# Substitutions in a nanobody against a Campylobacter DUF4156 domain protein

Target, a DUF4156 domain protein from Campylobacter: MLLFSACSTTSIPLNPKAQGIAISDNIDKTCKLVGNVSGLDKNAGMSAVKSNSELKMNAYNDLRNKSVKFGTDVKLKIKDEKCDVIITGFFTSERKEIDCWQLDSTKVTLVSAYYVFADVYDCE

Starting nanobody, numbered sequentially along the chain: QVQLQESGGGLVQPGGSLRLSCAASGDISSLDLMGWYRQSPGKQRELVATIFSSGPTFHVYSVKGRFTISRENAKNAWYLQMNSLKPEDTGVYYCHAPRQGEDDSWGQGTQVTVSS

Modelled complex:
């Protein structure tokens, strides 16, 4: 008997060294900006499609993993989240760049890429 | 590794125009989102515009309607057409390409100076 996995999605696990890297809306004024970083994840576009929450989780894990070079306890302040989306009408489809926060209020057919951008702070 | 090289900066009067270019080389097959950032003296580097390989673009509010990002996929090149330039547009402009699992790629920067 052959078991077929129709398709699998790729995930980006969080590096253990990044577990102390926090994302925060509020950065103490005593913290020092030490860099900037981005994270991303994409759908390959056909056989296995990640949900919006999976794409976001992977993009945020990529972001935190890449931030380890600044320190294992730095704080990240999100600056932008950009999504490449496909919106399919009855007879047409359209590619758009939207802010990813609009995904809740915008009916999209597919999120093909999720990008997140952050400033990196050292709050020692 | 991806190498990015900017060109096209210079000195212009307010109201003038410049066209910046960014050429990419190296392992370019993974590139998708490209962008332009700028850094004014004494300030943090800030986003100006982005473009996906699929075509969609974004421009920050302060440049919307004046700047246009574009790409030429056959040449692995990106452009920033800058019209109606203002003194506050003065700064070093960098092209930028995020990479999954790797450090982002940055150019070395090109100076844009807008003064009367």
């Amino acid at each position: 008997m052959l078991l077929f996995s129709a398709c699998s999605t790729t995930s980006i696990p969080l590096n253990p060294k990044a577990q102390g890297i926090a994302i925060s809306d509020n950065i103490d004024k005593t913290c020092k900006l030490v860099g900037n970083v981005s994270g991303l994840d994409k759908n390959a576009g056909m056989s296995a499609v990640k949900s919006n929450s999976e794409l976001k989780m992977n993009a945020y894990n990529d972001l935190r993993n890449k931030s380890v070079k600044f320190g294992t306890d730095v704080k990240l302040k999100i600056k932008d989240e950009k999504c490449d989306v496909i919106i399919t009408g009855f007879f047409t489809s359209e590619r758009k760049e939207i802010d990813c926060w609009q995904l809740d209020s915008t009916k999209v057919t597919l999120v093909s890429a999720y990008y997140v951008f952050a400033d990196v702070y050292d709050c020692e | 590794q991806v190498q990015l090289q900017e060109s096209g900066g210079g000195l212009v009067q307010p109201g003038g125009s410049l066209r910046l270019s960014c050429a990419a080389s190296g392992d370019i097959s993974s590139l998708d989102l490209m962008g332009w950032y700028r850094q004014s003296p004494g300030k943090q580097r800030e986003l100006v515009a982005t473009i996906f390989s699929s075509g969609p673009t974004f421009h920050v509010y302060s440049v919307k309607g004046r700047f246009t990002i574009s790409r030429e996929n056959a040449k692995n090149a990106w452009y920033l057409q800058m019209n109606s330039l203002k003194p506050e547009d003065t700064g070093v402009y960098y092209c930028h390409a995020p990479r999954q699992g790797e450090d982002d790629s940055w150019g070395q920067g090109t100076q844009v100076t807008v003064s009367s």

All structures and effects on binding here were computed by prediction, and none was measured.

## Step 1: D104H

D104, in the binder's CDR3, hydrogen-bonded to target S38 and formed a salt bridge with K66. With histidine there, predicted affinity was far lower than that of the starting design, which stayed the working design. The variant had no reliable pose, so I could only infer that K66 needed the negative charge that histidine lacked.

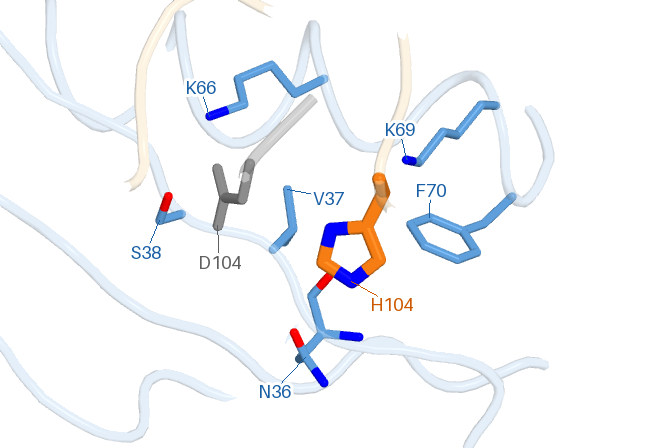
D104H overlaid on the earlier pose near target S38 and K66, with the old side chain gray, the new one orange and target residues blue. Throughout, dashed lines are the polar contacts of just the one model drawn; the description keeps to bonds found in a majority of the models.

## Step 2: P56I

The binder's P56, in CDR2, lay against target R95, K96 and E97. The modelled complex with isoleucine was likely looser, and the substitution was dropped. The nanobody could not be placed with confidence. Branching so close to the backbone may have suited this loop poorly.

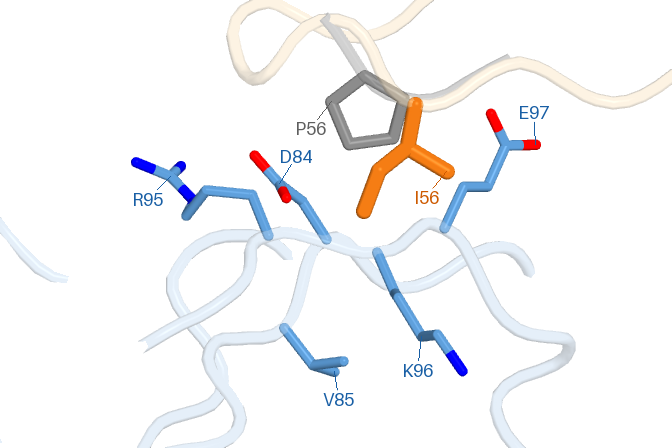
P56I overlaid on the earlier pose, beside target R95, K96 and E97.

## Step 3: L33V

The binder's L33, in CDR1, rested on the target's aromatic pair, Y115 and F117. The computed effect of valine was strongly unfavorable, so leucine stayed. No dependable pose emerged, but the shorter side chain plausibly failed to span both rings.

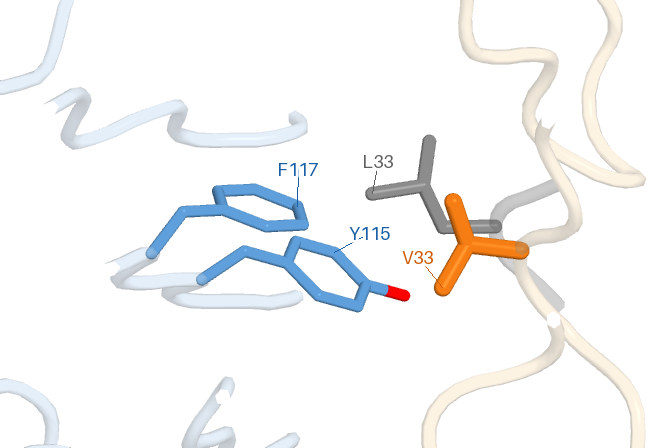
L33V with target Y115 and F117.

## Step 4: F52W

F52, in the binder's CDR2, packed against target C83, D84, E97 and Y115. With tryptophan, predicted affinity seemed about the same, and the working design stood. The indole traded C83 for A113 and added a hydrogen bond to E97. Meanwhile binder P56 lost E97 and F58 lost K82, which perhaps cancelled the gain.

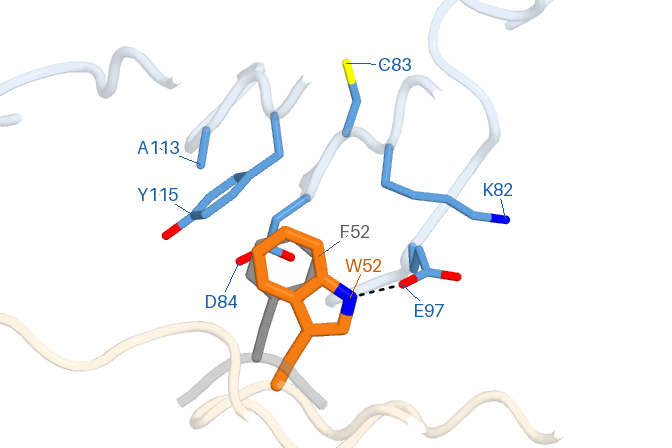
F52W among target C83, D84, E97, A113 and Y115.

## Step 5: P98M

The binder's P98, in CDR3, touched only target Y115. The complex bearing methionine was predicted to be much tighter, and this became the working design. M98 kept Y115 and reached S38 and L40. Elsewhere, binder D32 gained target L40 and framework Y37 met target N36, although F52 slipped off C83 and D84. The flexible, nonpolar side chain may have filled space between target strands, or removing proline may have let the loop settle.

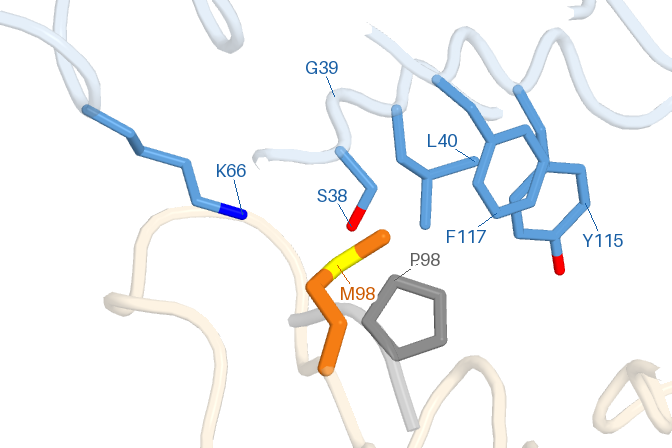
P98M with target S38, L40 and Y115.

## Step 6: S54A, M98D and D103E

In the binder, S54 of CDR2 hydrogen-bonded to target D84, M98 lay on S38, L40 and Y115, and D103 of CDR3 packed and paired with K69. Together the substitutions had a strongly unfavorable predicted effect, and none was kept.

A54 only grazed D84 and R95. D98 exchanged the packing for a hydrogen bond to S38 and a salt bridge with K66, while E103 kept the K69 salt bridge. Losing the hydroxyl at 54 or placing a charge near L40 could each have been costly, but the step did not separate them.

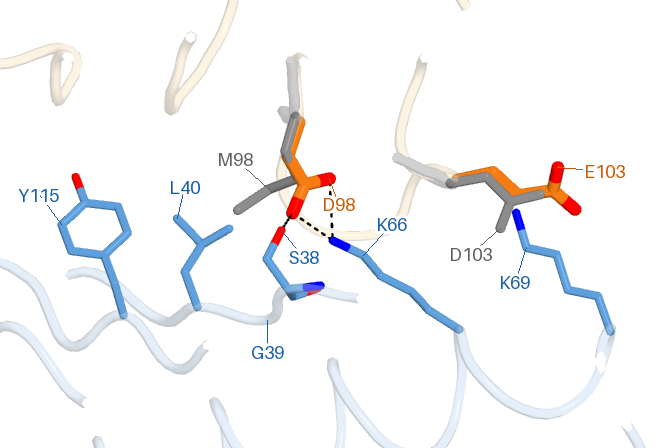
M98D and D103E with target S38, L40, K66, K69 and Y115.

## Step 7: P56L

In the working design, binder P56 touched target K96 and E97. Leucine raised the predicted affinity and was carried forward. L56 held both contacts and extended to R95, while binder M98 picked up target G39. Leucine probably lay well along the aliphatic stems of these charged residues. The contrast with isoleucine, albeit in an earlier background, suggested that shape mattered as well as hydrophobicity.

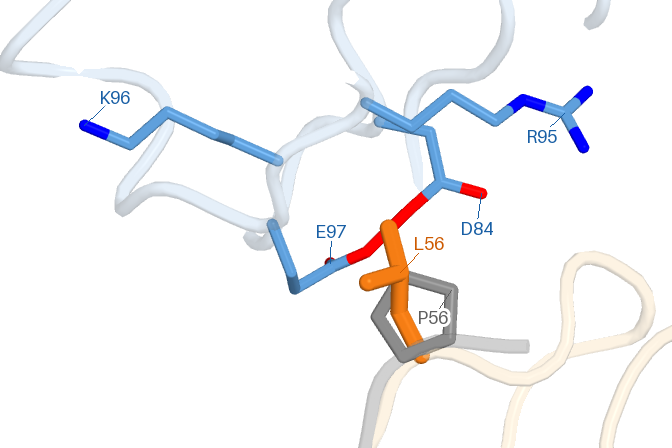
P56L against target R95, K96 and E97.

## Step 8: L33V, T50M and L56P

Binder L33 covered target Y115 and F117, T50 of CDR2 only brushed F117, and L56 lay along R95, K96 and E97. The triple variant's modelled complex was likely much looser, and it was set aside.

M50 did pack against F117, but V33 and binder framework L47 both lost that ring, and P56 retained only E97. Valine at 33 and proline at 56 had each fared worse than leucine in single comparisons, so methionine could not be judged separately.

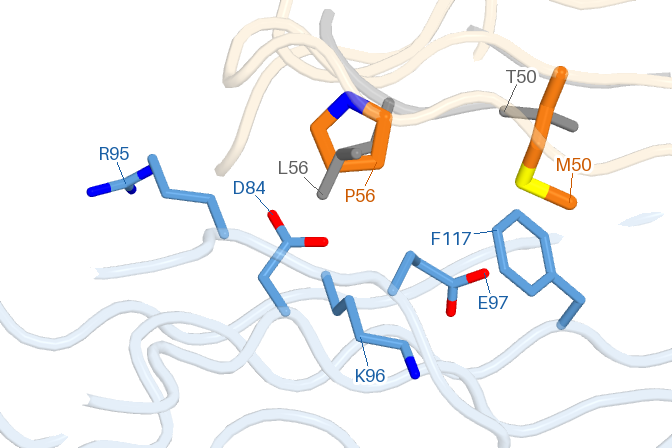
L56P and T50M with target R95, K96, E97 and F117.

## Step 9: E102Y

The binder's E102, in CDR3, hydrogen-bonded through its backbone to target K66, on a helix. Tyrosine's computed effect was sharply unfavorable, and glutamate was retained. There was no trustworthy pose, and a backbone contact alone did not explain such sensitivity. The charge near K66 may have mattered, or the ring may have been too bulky.

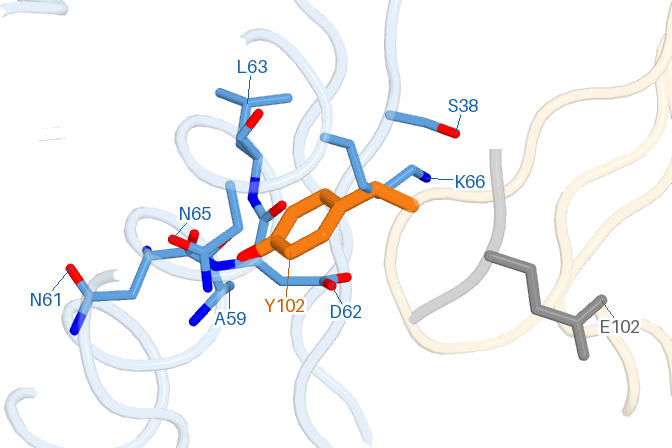
E102Y overlaid on the earlier pose, near target D62, N65 and K66.

## Step 10: F58S

F58, in the binder's CDR2, packed against target D80 and K82. With serine, predicted affinity was essentially unchanged, and the working design kept phenylalanine. S58 made only glancing contact with K82. Binder S53 gained a hydrogen bond to target Y115, while S54 and G101 lost theirs to D84 and D62. The ring apparently contributed little overall.

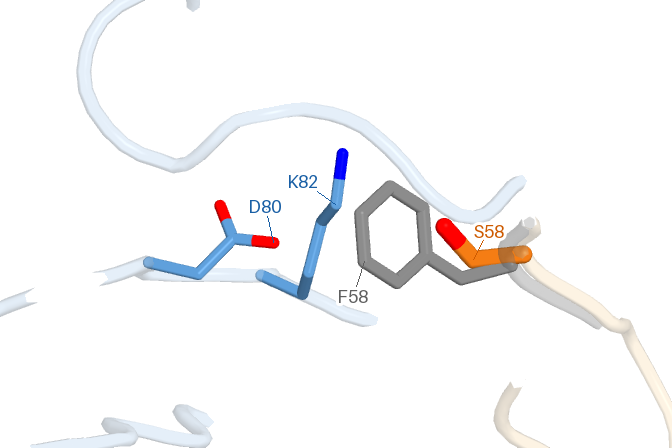
F58S beside target D80 and K82.

## Step 11: S54T, M98Y and D104T

Binder S54 hydrogen-bonded to target D84, and M98 lay on S38 and G39. D104 touched V37, bonded to the backbone and side chain of S38, and paired with K66. The complex with all three substitutions was predicted to be far looser, and they were discarded. No convincing pose was found. After step 1 I suspected the missing carboxylate at 104, though either of the other changes could have contributed.

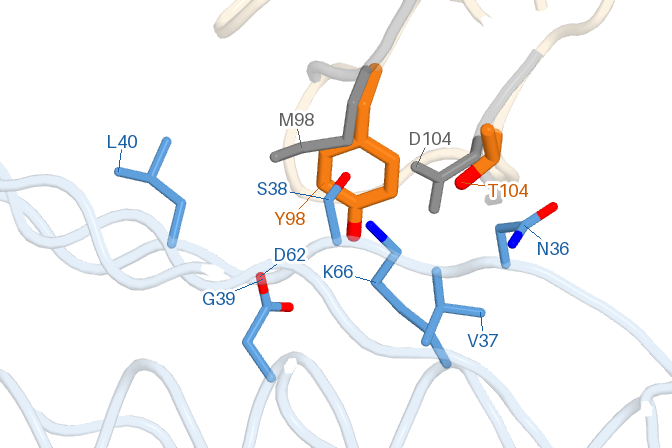
M98Y and D104T overlaid on the earlier pose, near target S38, G39 and K66.

## Step 12: F52L, S54H and M98A

Binder F52 now contacted target K82, E97, Y115 and F117, with S54 still bonded to D84 and M98 on S38 and G39. The combined effect on predicted binding was favorable, and all three entered the working design.

L52 kept E97 and Y115. H54 hydrogen-bonded to both D84 and R95 and packed against R95, while A98 scarcely reached S38 and K66. Binder S53 gained hydrogen bonds to target D84 and Y115, and D32 met K42. A smaller residue at 52 may have made room for this polar network, although no substitution could be credited alone. Methionine's packing at 98 appeared dispensable here, so relief from proline may have been part of the gain in step 5.

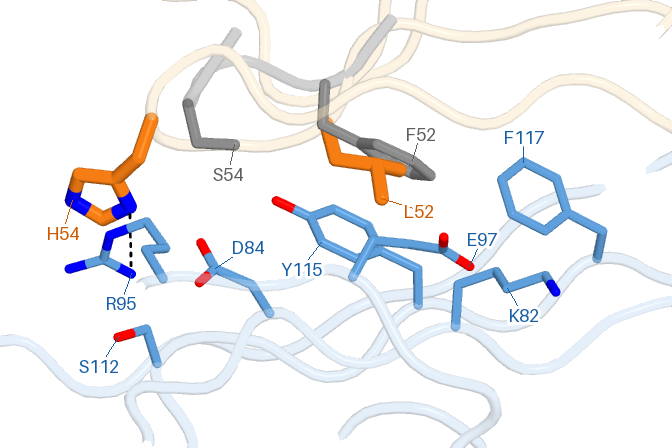
F52L and S54H with target D84, R95, E97 and Y115.

## Step 13: H54S, L56I and D104E

Binder H54 linked target D84 and R95, L56 lay against D84, R95, K96 and E97, and D104 held S38 and K66. This variant's predicted affinity was lower, so the working design was unchanged.

E104 preserved the S38 hydrogen bonds and the K66 salt bridge, and also touched V37. The losses fell in CDR2: S54 no longer hydrogen-bonded to R95, I56 missed D84, L52 left E97, and S53 exchanged its bonds to D84 and Y115 for one to target K42. That pointed toward CDR2 as the cause, without clearing glutamate.

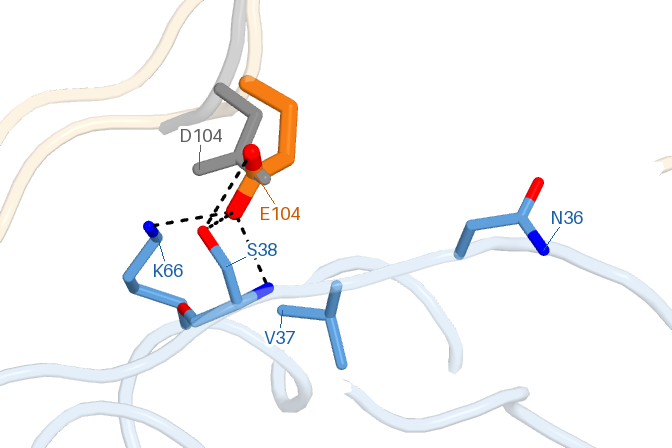
D104E with target V37, S38 and K66.

## Step 14: H54S, Q100P and D104T

Binder H54 engaged target D84 and R95, and D104 engaged S38 and K66. Q100, in CDR3, packed against target I12 and L40 and hydrogen-bonded to D41 and the L40 backbone. The modelled complex was likely far looser, and the substitutions were not adopted. The pose was too uncertain to read. Proline could not have reproduced glutamine's hydrogen bonds, and threonine removed the charge at 104, so several causes were plausible.

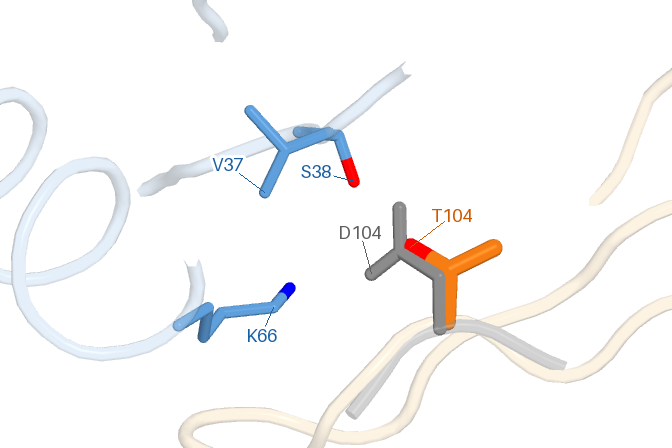
D104T overlaid on the earlier pose, near target V37, S38 and K66.

## Step 15: R99H, D103S and D104S

In the binder's CDR3, R99 only skimmed target L40 and K66, and D103 skimmed K66 and K69, whereas D104 kept its bonds to S38 and K66. The computed effect was strongly unfavorable, and the working design stood. No pose could be assigned with confidence. Since the other two residues made so little contact, D104 was my main suspect, though the loop also lost a second acid near the target's lysines.

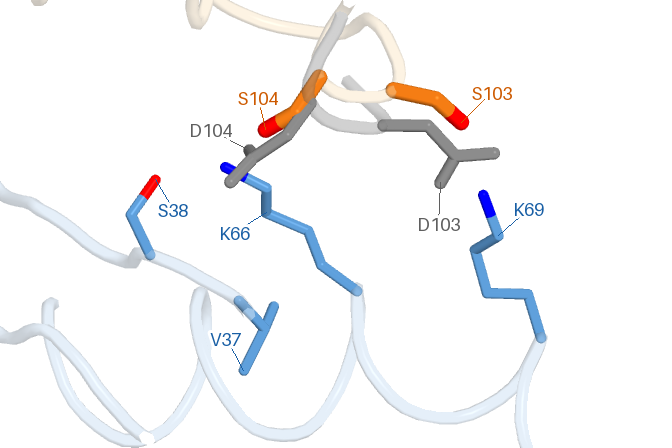
D104S and D103S overlaid on the earlier pose, near target S38, K66 and K69.

## Step 16: L52Y

Binder L52 packed against target E97 and Y115. Tyrosine gave a far lower predicted affinity, and leucine stayed. Y52 actually touched more of the target, adding K82 and F117, but binder S53 lost its hydrogen bonds to D84 and Y115, and L56 lost D84. Phenylalanine and tryptophan had been tolerated alongside S54, so the ring probably clashed with the particular arrangement that formed around H54.

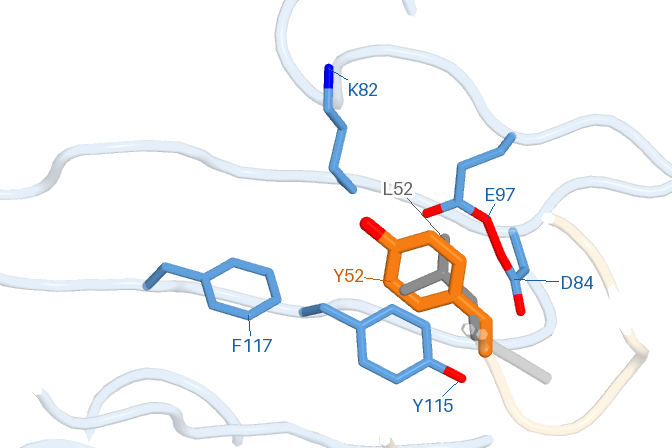
L52Y with target K82, D84, E97, Y115 and F117.

## What the predictions favored against this target

The best design came from step 12 and carried F52L, S54H, P56L and P98A. It had a confidently modelled interface and was predicted to bind far better than the start.

Its sequence: QVQLQESGGGLVQPGGSLRLSCAASGDISSLDLMGWYRQSPGKQRELVATILSHGLTFHVYSVKGRFTISRENAKNAWYLQMNSLKPEDTGVYYCHAARQGEDDSWGQGTQVTVSS

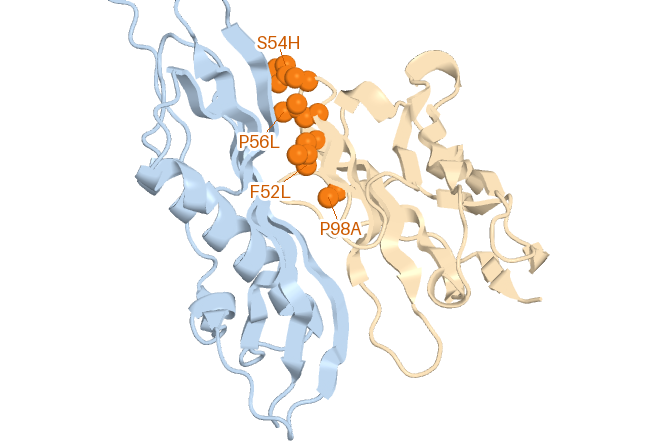
The whole final complex, with the target pale blue, the binder pale orange and side chains that differ from the start as orange spheres.

In CDR3, the predictions favored an acid at 104 facing target S38 and K66. Aspartate was best supported, and glutamate kept the contacts but was never tested alone. E102 was also worth keeping. Q100 tied the loop to target L40 and D41, though its contribution was not isolated. At 98, the improved designs carried nonpolar methionine or alanine in place of proline.

Across the target's strands, they favored leucine at binder 33 to cover Y115 and F117, and leucine at 56 along R95, K96 and E97. Leucine at 52 did well together with S53 and H54, whose hydrogen bonds reached target D84, R95 and Y115. The ring at binder 58 seemed optional.

The changes to avoid were removing the charge at 104, shortening 33 to valine, placing isoleucine or proline at 56, and introducing tyrosine at 102, or at 52 alongside H54. Extra contacts at one position did not improve predicted binding when its neighbors lost theirs.